The target is a protein from Lachnospiraceae that contains a bacteriophage lambda replication protein O N-terminal domain. The site is mostly a face of beta strands, and the binder is a nanobody.

The target sequence, which may be a single domain: MNGKFTCNSSAVTDEKLSRSAKWLYVVISYLYSQYGFKTGYFYRTNGQMLEDAGISPMTLKTAKKELVDNEYIKVWHHNTNENNKNIRVCFYSILK

The starting nanobody: EVQVVESGGGLVQPGGSLRLSCAASGFPPSDKVLVMGWYRQAPGNQHERVAIIGRDGETLYPDSVKGRFTISRDNAKNTGYLQMNSLKSEDTAVYYCATGLLKRGNRLEDYWGQGTQVTVSS

In silico complex, binder last:
Amino acid sequence: MNGKFTCNSSAVTDEKLSRSAKWLYVVISYLYSQYGFKTGYFYRTNGQMLEDAGISPMTLKTAKKELVDNEYIKVWHHNTNENNKNIRVCFYSILK
Amino acid sequence: EVQVVESGGGLVQPGGSLRLSCAASGFPPSDKVLVMGWYRQAPGNQHERVAIIGRDGETLYPDSVKGRFTISRDNAKNTGYLQMNSLKSEDTAVYYCATGLLKRGNRLEDYWGQGTQVTVSS
Repeated sequence: MNGKFTCNSSAVTDEKLSRSAKWLYVVISYLYSQYGFKTGYFYRTNGQMLEDAGISPMTLKTAKKELVDNEYIKVWHHNTNENNKNIRVCFYSILK
Repeated sequence: EVQVVESGGGLVQPGGSLRLSCAASGFPPSDKVLVMGWYRQAPGNQHERVAIIGRDGETLYPDSVKGRFTISRDNAKNTGYLQMNSLKSEDTAVYYCATGLLKRGNRLEDYWGQGTQVTVSS
């Protein structure tokens, strides 16, 4: 197993979080440990996040909102263009 | 060659203010500075994130500086700023700027400056 990471265990018992939001928080904590350690943020396109978390687009939207609303994460984005295609790059930071 | 240069550090009395600047240069116009951040390190400590700003103005601060420090950026000049008000002796540190530069192929690369000293003392 490459890499160990930690996440805020209080999310496990938080009644405000659905199972999908708890799972997404684990995935985000992993990605943060891999890519966000030095800078305090990491980035993903929505497609990359769907693959990493293994969830549907609707589930991602809902779970992300739960984590933002309960102050587990902060998310912001930048829209860019590559090969005449619009791409949204999302940035993630862990708050707690 | 990409360069990130901090300026504006110095000696200030407690309660005073300083404004740090961070200029990014040495890259083609197709590269975009998506994220700028300020970090600080006092002797014997790990570095601490002080402020982050995204290209569209989203900001993030730790509680230790929230309400006293304000990060901003001028995208046309690829320059970021950190306004530090109500300075305390605990703010004494070397302040580093880091930029996240979006390269061709949607690859984000971080570039760090050499640091500028801020000293808060009577």

Numbering runs sequentially along each chain, with no antibody scheme. The target's strands display Y43, K74, W76, H78, E82 and F91, among others, while K38 and T39 sit in a helix and G40, Y41 and L95 in loops. All structures and outcomes here are computed rather than measured, each verdict reflecting how a predicted interface is rated.

The first variant, L to N at position 60 in CDR2, is predicted to destabilize the complex severely. The leucine rests against target L95, whereas with asparagine the nanobody cannot be placed reliably. A polar amide probably suits this spot poorly, and the starting design remains the current lead.

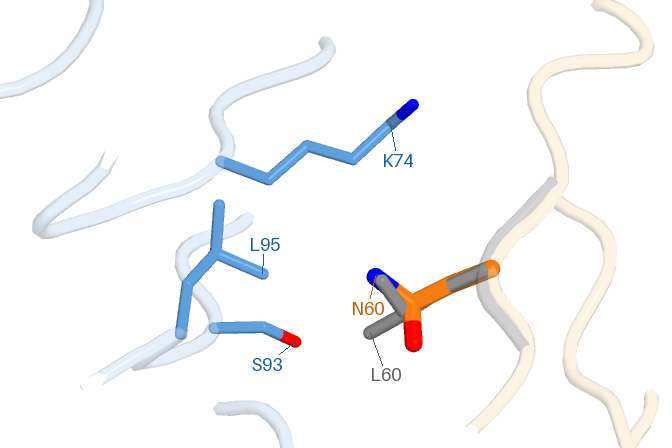
L to N at position 60, overlaid on the earlier design's pose, with the old side chain gray, the new one orange, and target K74, S93 and L95 blue. These views use one predicted model apiece and draw its polar contacts as dashes; the discussion ignores those that don't recur across predictions.

N to F at position 106 in CDR3 outperforms in silico and becomes the current lead. The asparagine hydrogen-bonds to target E82, while the ring lies across target T80, E82 and I87. Covering that partly nonpolar surface seems worth more than the hydrogen bond.

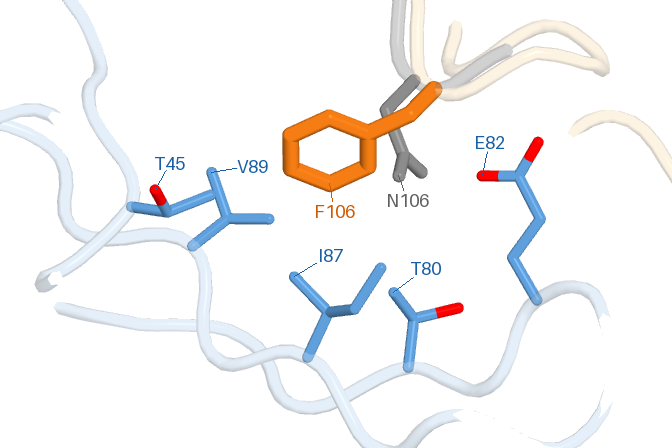
N to F at position 106, with target T45, T80, E82, I87 and V89.

G to T at position 54 in CDR2 underperforms in silico. Glycine only grazes target W76. Threonine packs against it, but the binder's I52 and E58 lose their contact with that ring, suggesting that the added bulk displaces useful neighbors.

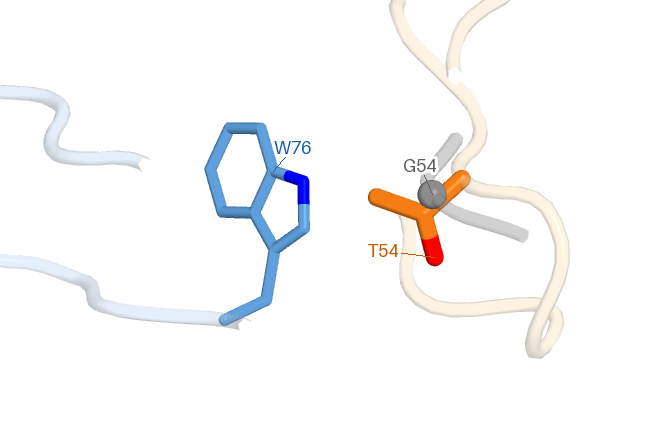
G to T at position 54, beside target W76.

In CDR3, D to N at position 110 leaves predicted stability about the same, so the aspartate stays. The amide keeps the hydrogen bond to target Y41, which apparently needs no charge. Contact with target T39 goes, as does a salt bridge from binder E58 to target K74.

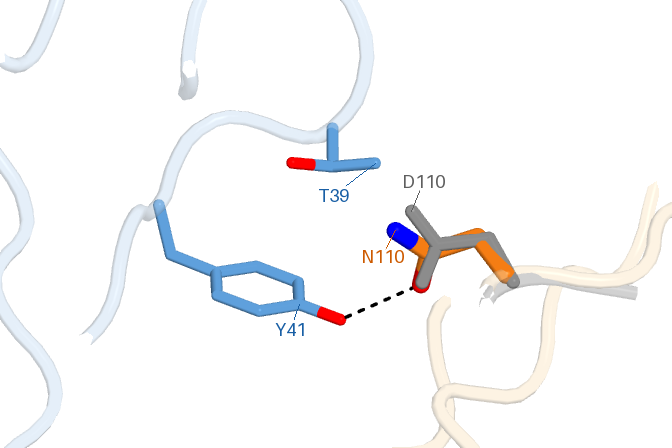
D to N at position 110, with target T39 and Y41.

Together, E to M at position 58 in CDR2 and L to M at position 108 in CDR3 are predicted to stabilize the complex, and both are carried forward. M58 trades the salt bridge with target K74 for packing and still touches target W76. M108 keeps its packing and backbone hydrogen bond with target Y43 while shifting from target Y41 to F91. The binder's framework R49 also gains a hydrogen bond to target S93. Neither substitution can be credited alone.

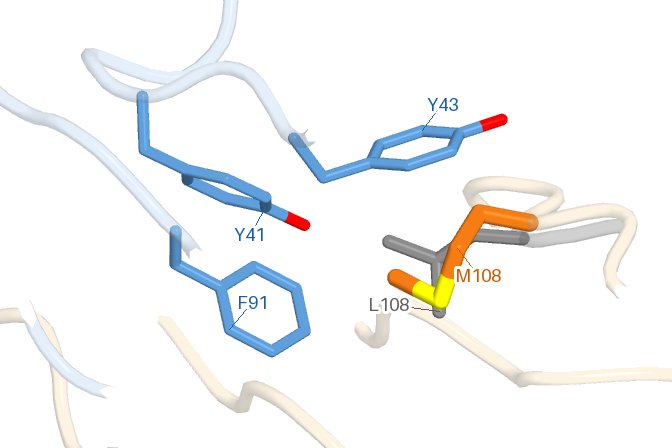
L to M at position 108, with target Y41, Y43 and F91.

I to V at position 52 in CDR2 is predicted to destabilize the complex. Isoleucine spans target G40 and W76, but valine reaches only W76. The extra carbon probably fills useful space, and a new contact between binder L60 and that tryptophan does not compensate.

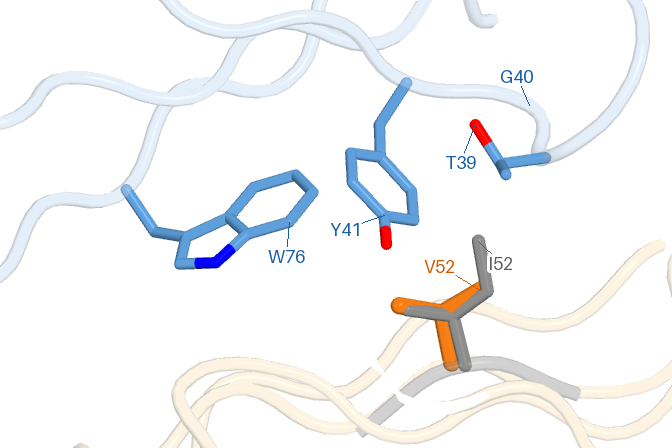
I to V at position 52, with target T39, G40, Y41 and W76.

L to V at position 60 roughly matches the current lead in silico and is not kept. In the lead, the leucine only brushes target S93 and L95, whereas valine sits against target K74 and S93. Binder T59 gains a backbone hydrogen bond to K74 as binder R49 loses its bond to S93, perhaps an even trade.

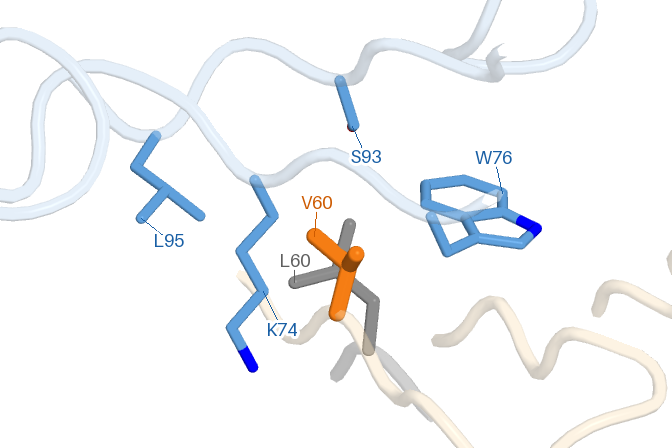
L to V at position 60, with target K74, W76, S93 and L95.

A CDR1 variant combining L to Y at position 34 with V to D at position 35 underperforms badly in silico. In the lead, L34 contacts target H78 and F91, and V35 contacts target Y41 and F91. The variant has no dependable modelled pose. A bulky ring, a carboxylate against aromatic residues, or both could be responsible.

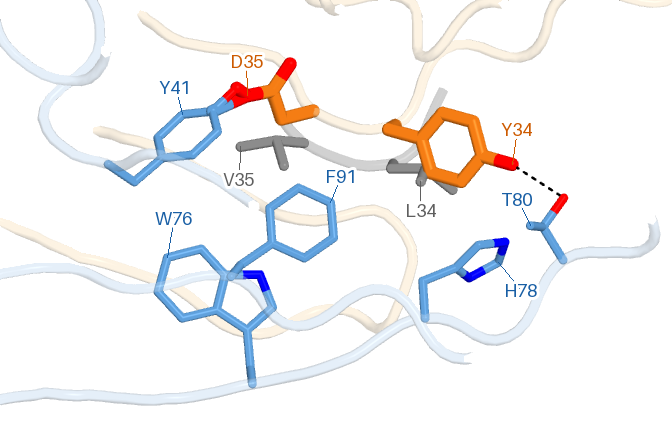
L to Y at position 34 and V to D at position 35, with target Y41, W76, H78, T80 and F91.

Pairing L to P at position 34 with G to S at position 100 in CDR3 is predicted to destabilize the complex greatly. Proline still meets target H78 and F91. Serine hydrogen-bonds to target Y41, which glycine hardly reaches, while binder D110 loses its bond there. Other contacts are gained, so the interface offers little explanation. Proline may strain CDR1, but its effect cannot be separated from the serine's.

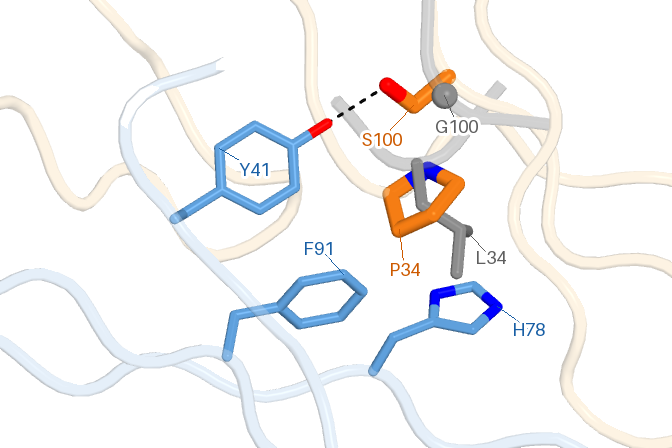
L to P at position 34 and G to S at position 100, with target Y41, H78 and F91.

On its own, L to E at position 34 underperforms by a wide margin in silico. Glutamate retains the contacts with target H78 and F91 and even hydrogen-bonds to the histidine. The likely cost is stripping water from a charge next to the phenylalanine.

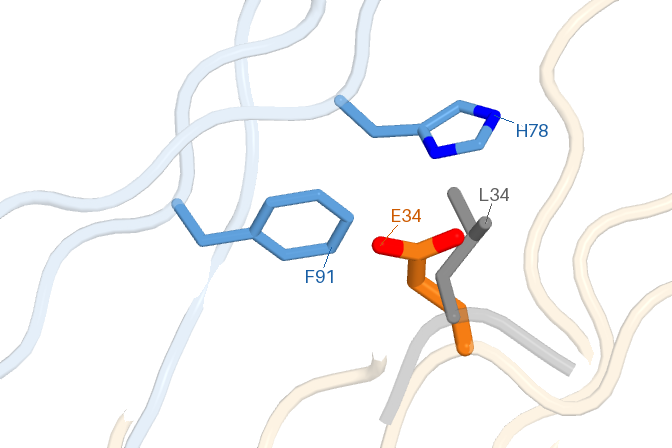
L to E at position 34, with target H78 and F91.

With L to I at position 60, predicted stability is essentially unchanged, and leucine stays. Isoleucine exchanges the glancing contacts with target S93 and L95 for packing against target K74 and W76, and the backbone of binder T59 bonds to K74. The exact aliphatic shape seems to matter little here.

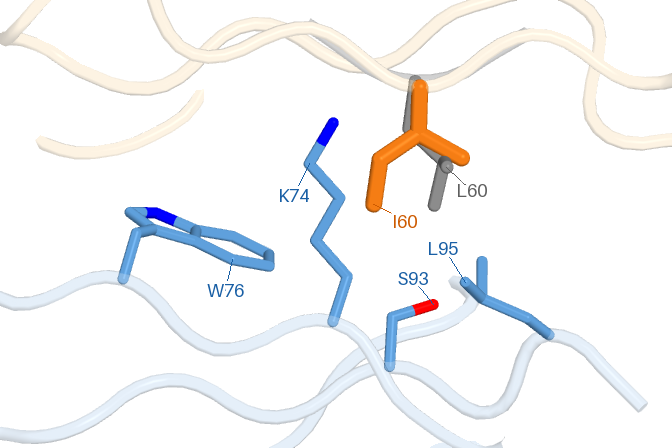
L to I at position 60, with target K74, W76, S93 and L95.

L to I at position 34 plus L to T at position 60 underperforms in silico. Isoleucine preserves the contacts with target H78 and F91, and threonine settles on target K74, but binder R49 loses its hydrogen bonds to target S93 and the G40 backbone. A penalty for polarity at 60 would fit the asparagine result, though either substitution could contribute.

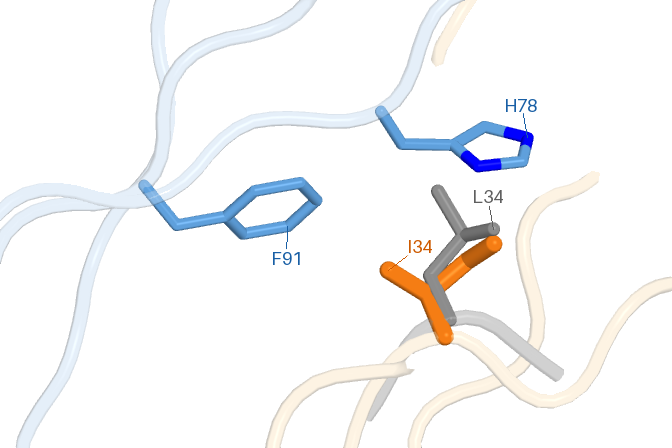
L to I at position 34, with target H78 and F91.

M to Q at position 58 is predicted to be about neutral and is not adopted. Methionine's packing gives way to a hydrogen bond with target K74 and a backbone hydrogen bond with target W76. Polar contacts can apparently stand in for nonpolar ones here.

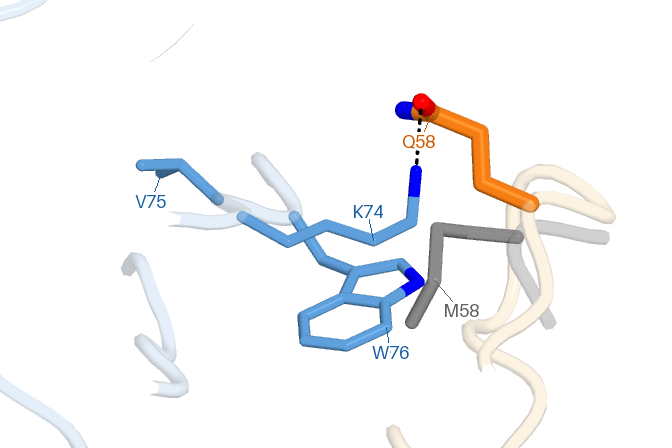
M to Q at position 58, with target K74, V75 and W76.

L to V at position 34 performs on a par with the current lead in silico, so the lead stands. Valine touches target H78 and F91 as leucine does, suggesting that a smaller aliphatic group is enough.

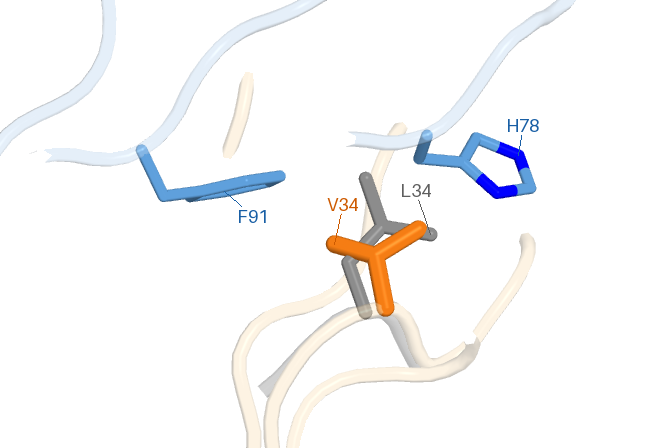
L to V at position 34, with target H78 and F91.

F to M at position 106 makes no clear difference to predicted stability, and phenylalanine is retained. Methionine covers the same target residues, T80, E82 and I87, and adds V89. The patch seems to call for hydrophobic bulk, aromatic or not.

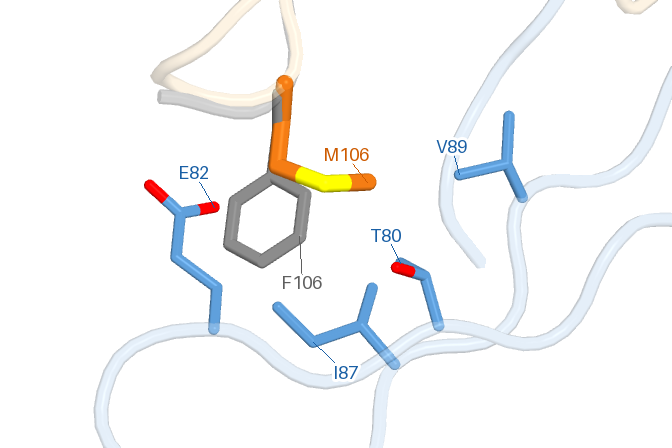
F to M at position 106, with target T80, E82, I87 and V89.

The combination of M to E at position 58 and F to G at position 106 is predicted to destabilize the complex. Glutamate keeps contact with target W76 but not K74, and glycine gives up target T80 and I87 and scarcely reaches E82. Uncovering that patch plausibly hurts, although this variant does not isolate the effect.

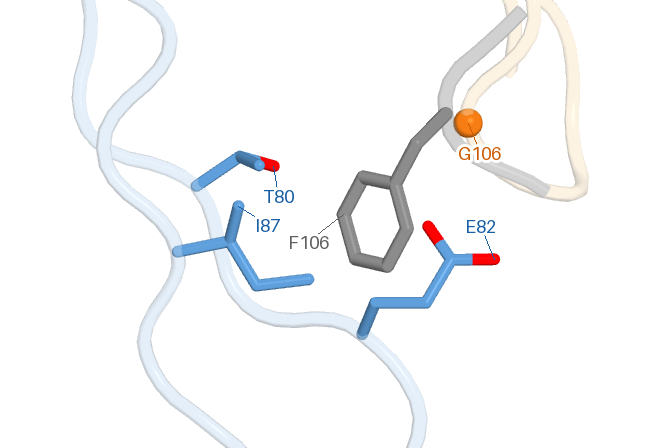
F to G at position 106, with target T80, E82 and I87.

G to L at position 100 outperforms the current lead in silico and is kept. Where glycine only skims target Y41, leucine nestles against target Y41, Y43 and F91. Binder M108 picks up target V89 but loses F91 and its backbone bond to Y43, and binder D110 loses its bond to Y41. Filling the space among the rings appears to outweigh these losses.

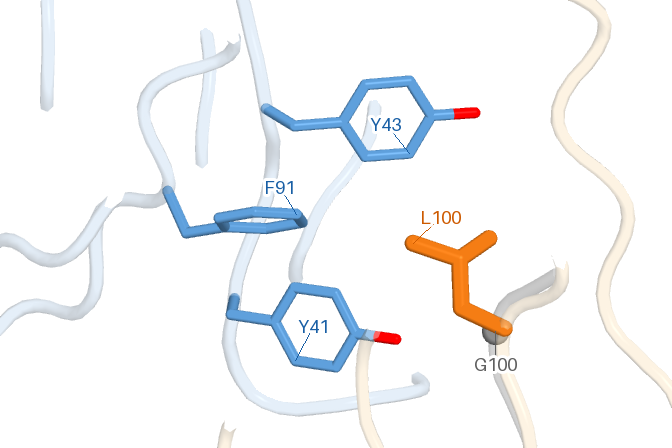
G to L at position 100, with target Y41, Y43 and F91.

That variant is the best overall. Carrying M58, L100, F106 and M108, it far outperforms the starting design in silico, and its interface is predicted with confidence.

Its sequence: EVQVVESGGGLVQPGGSLRLSCAASGFPPSDKVLVMGWYRQAPGNQHERVAIIGRDGMTLYPDSVKGRFTISRDNAKNTGYLQMNSLKSEDTAVYYCATLLLKRGFRMEDYWGQGTQVTVSS

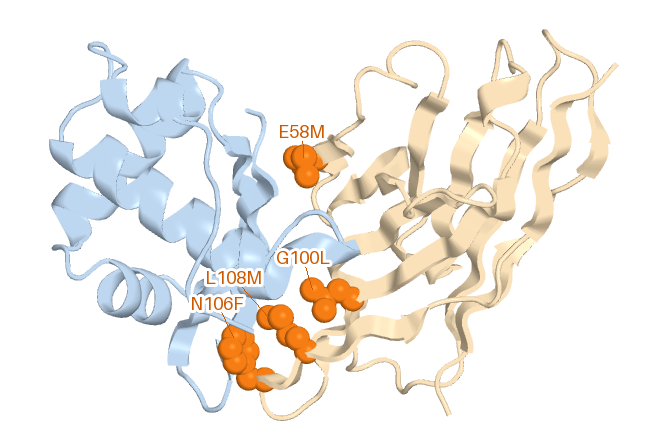
The whole final complex, with the target pale blue, the binder pale orange, and side chains that differ from the start as orange spheres.

The predictions favor a binder that covers the target's aromatic residues with aliphatic side chains: leucine at 100 among target Y41, Y43 and F91, and leucine or valine at 34 against target H78 and F91. Binder V35 and M108 flank this cluster, though neither is tested alone. Position 106 does best with a large hydrophobe, phenylalanine or methionine, over target T80, I87 and V89. Around target K74 and W76, the preference is for isoleucine at 52, glycine at 54, methionine or glutamine at 58, and leucine, isoleucine or valine at 60. The binder's framework Y39 and R49 supply modelled hydrogen bonds to the backbone of target T39 and G40.

The predictions disfavor a negative charge at 34, a small polar residue at 60, a shorter side chain at 52 and added bulk at 54. Tyrosine or proline at 34, aspartate at 35 and glycine at 106 are also suspect, though seen only in paired substitutions. On this surface, well-fitted nonpolar packing generally does more for predicted stability than an extra hydrogen bond.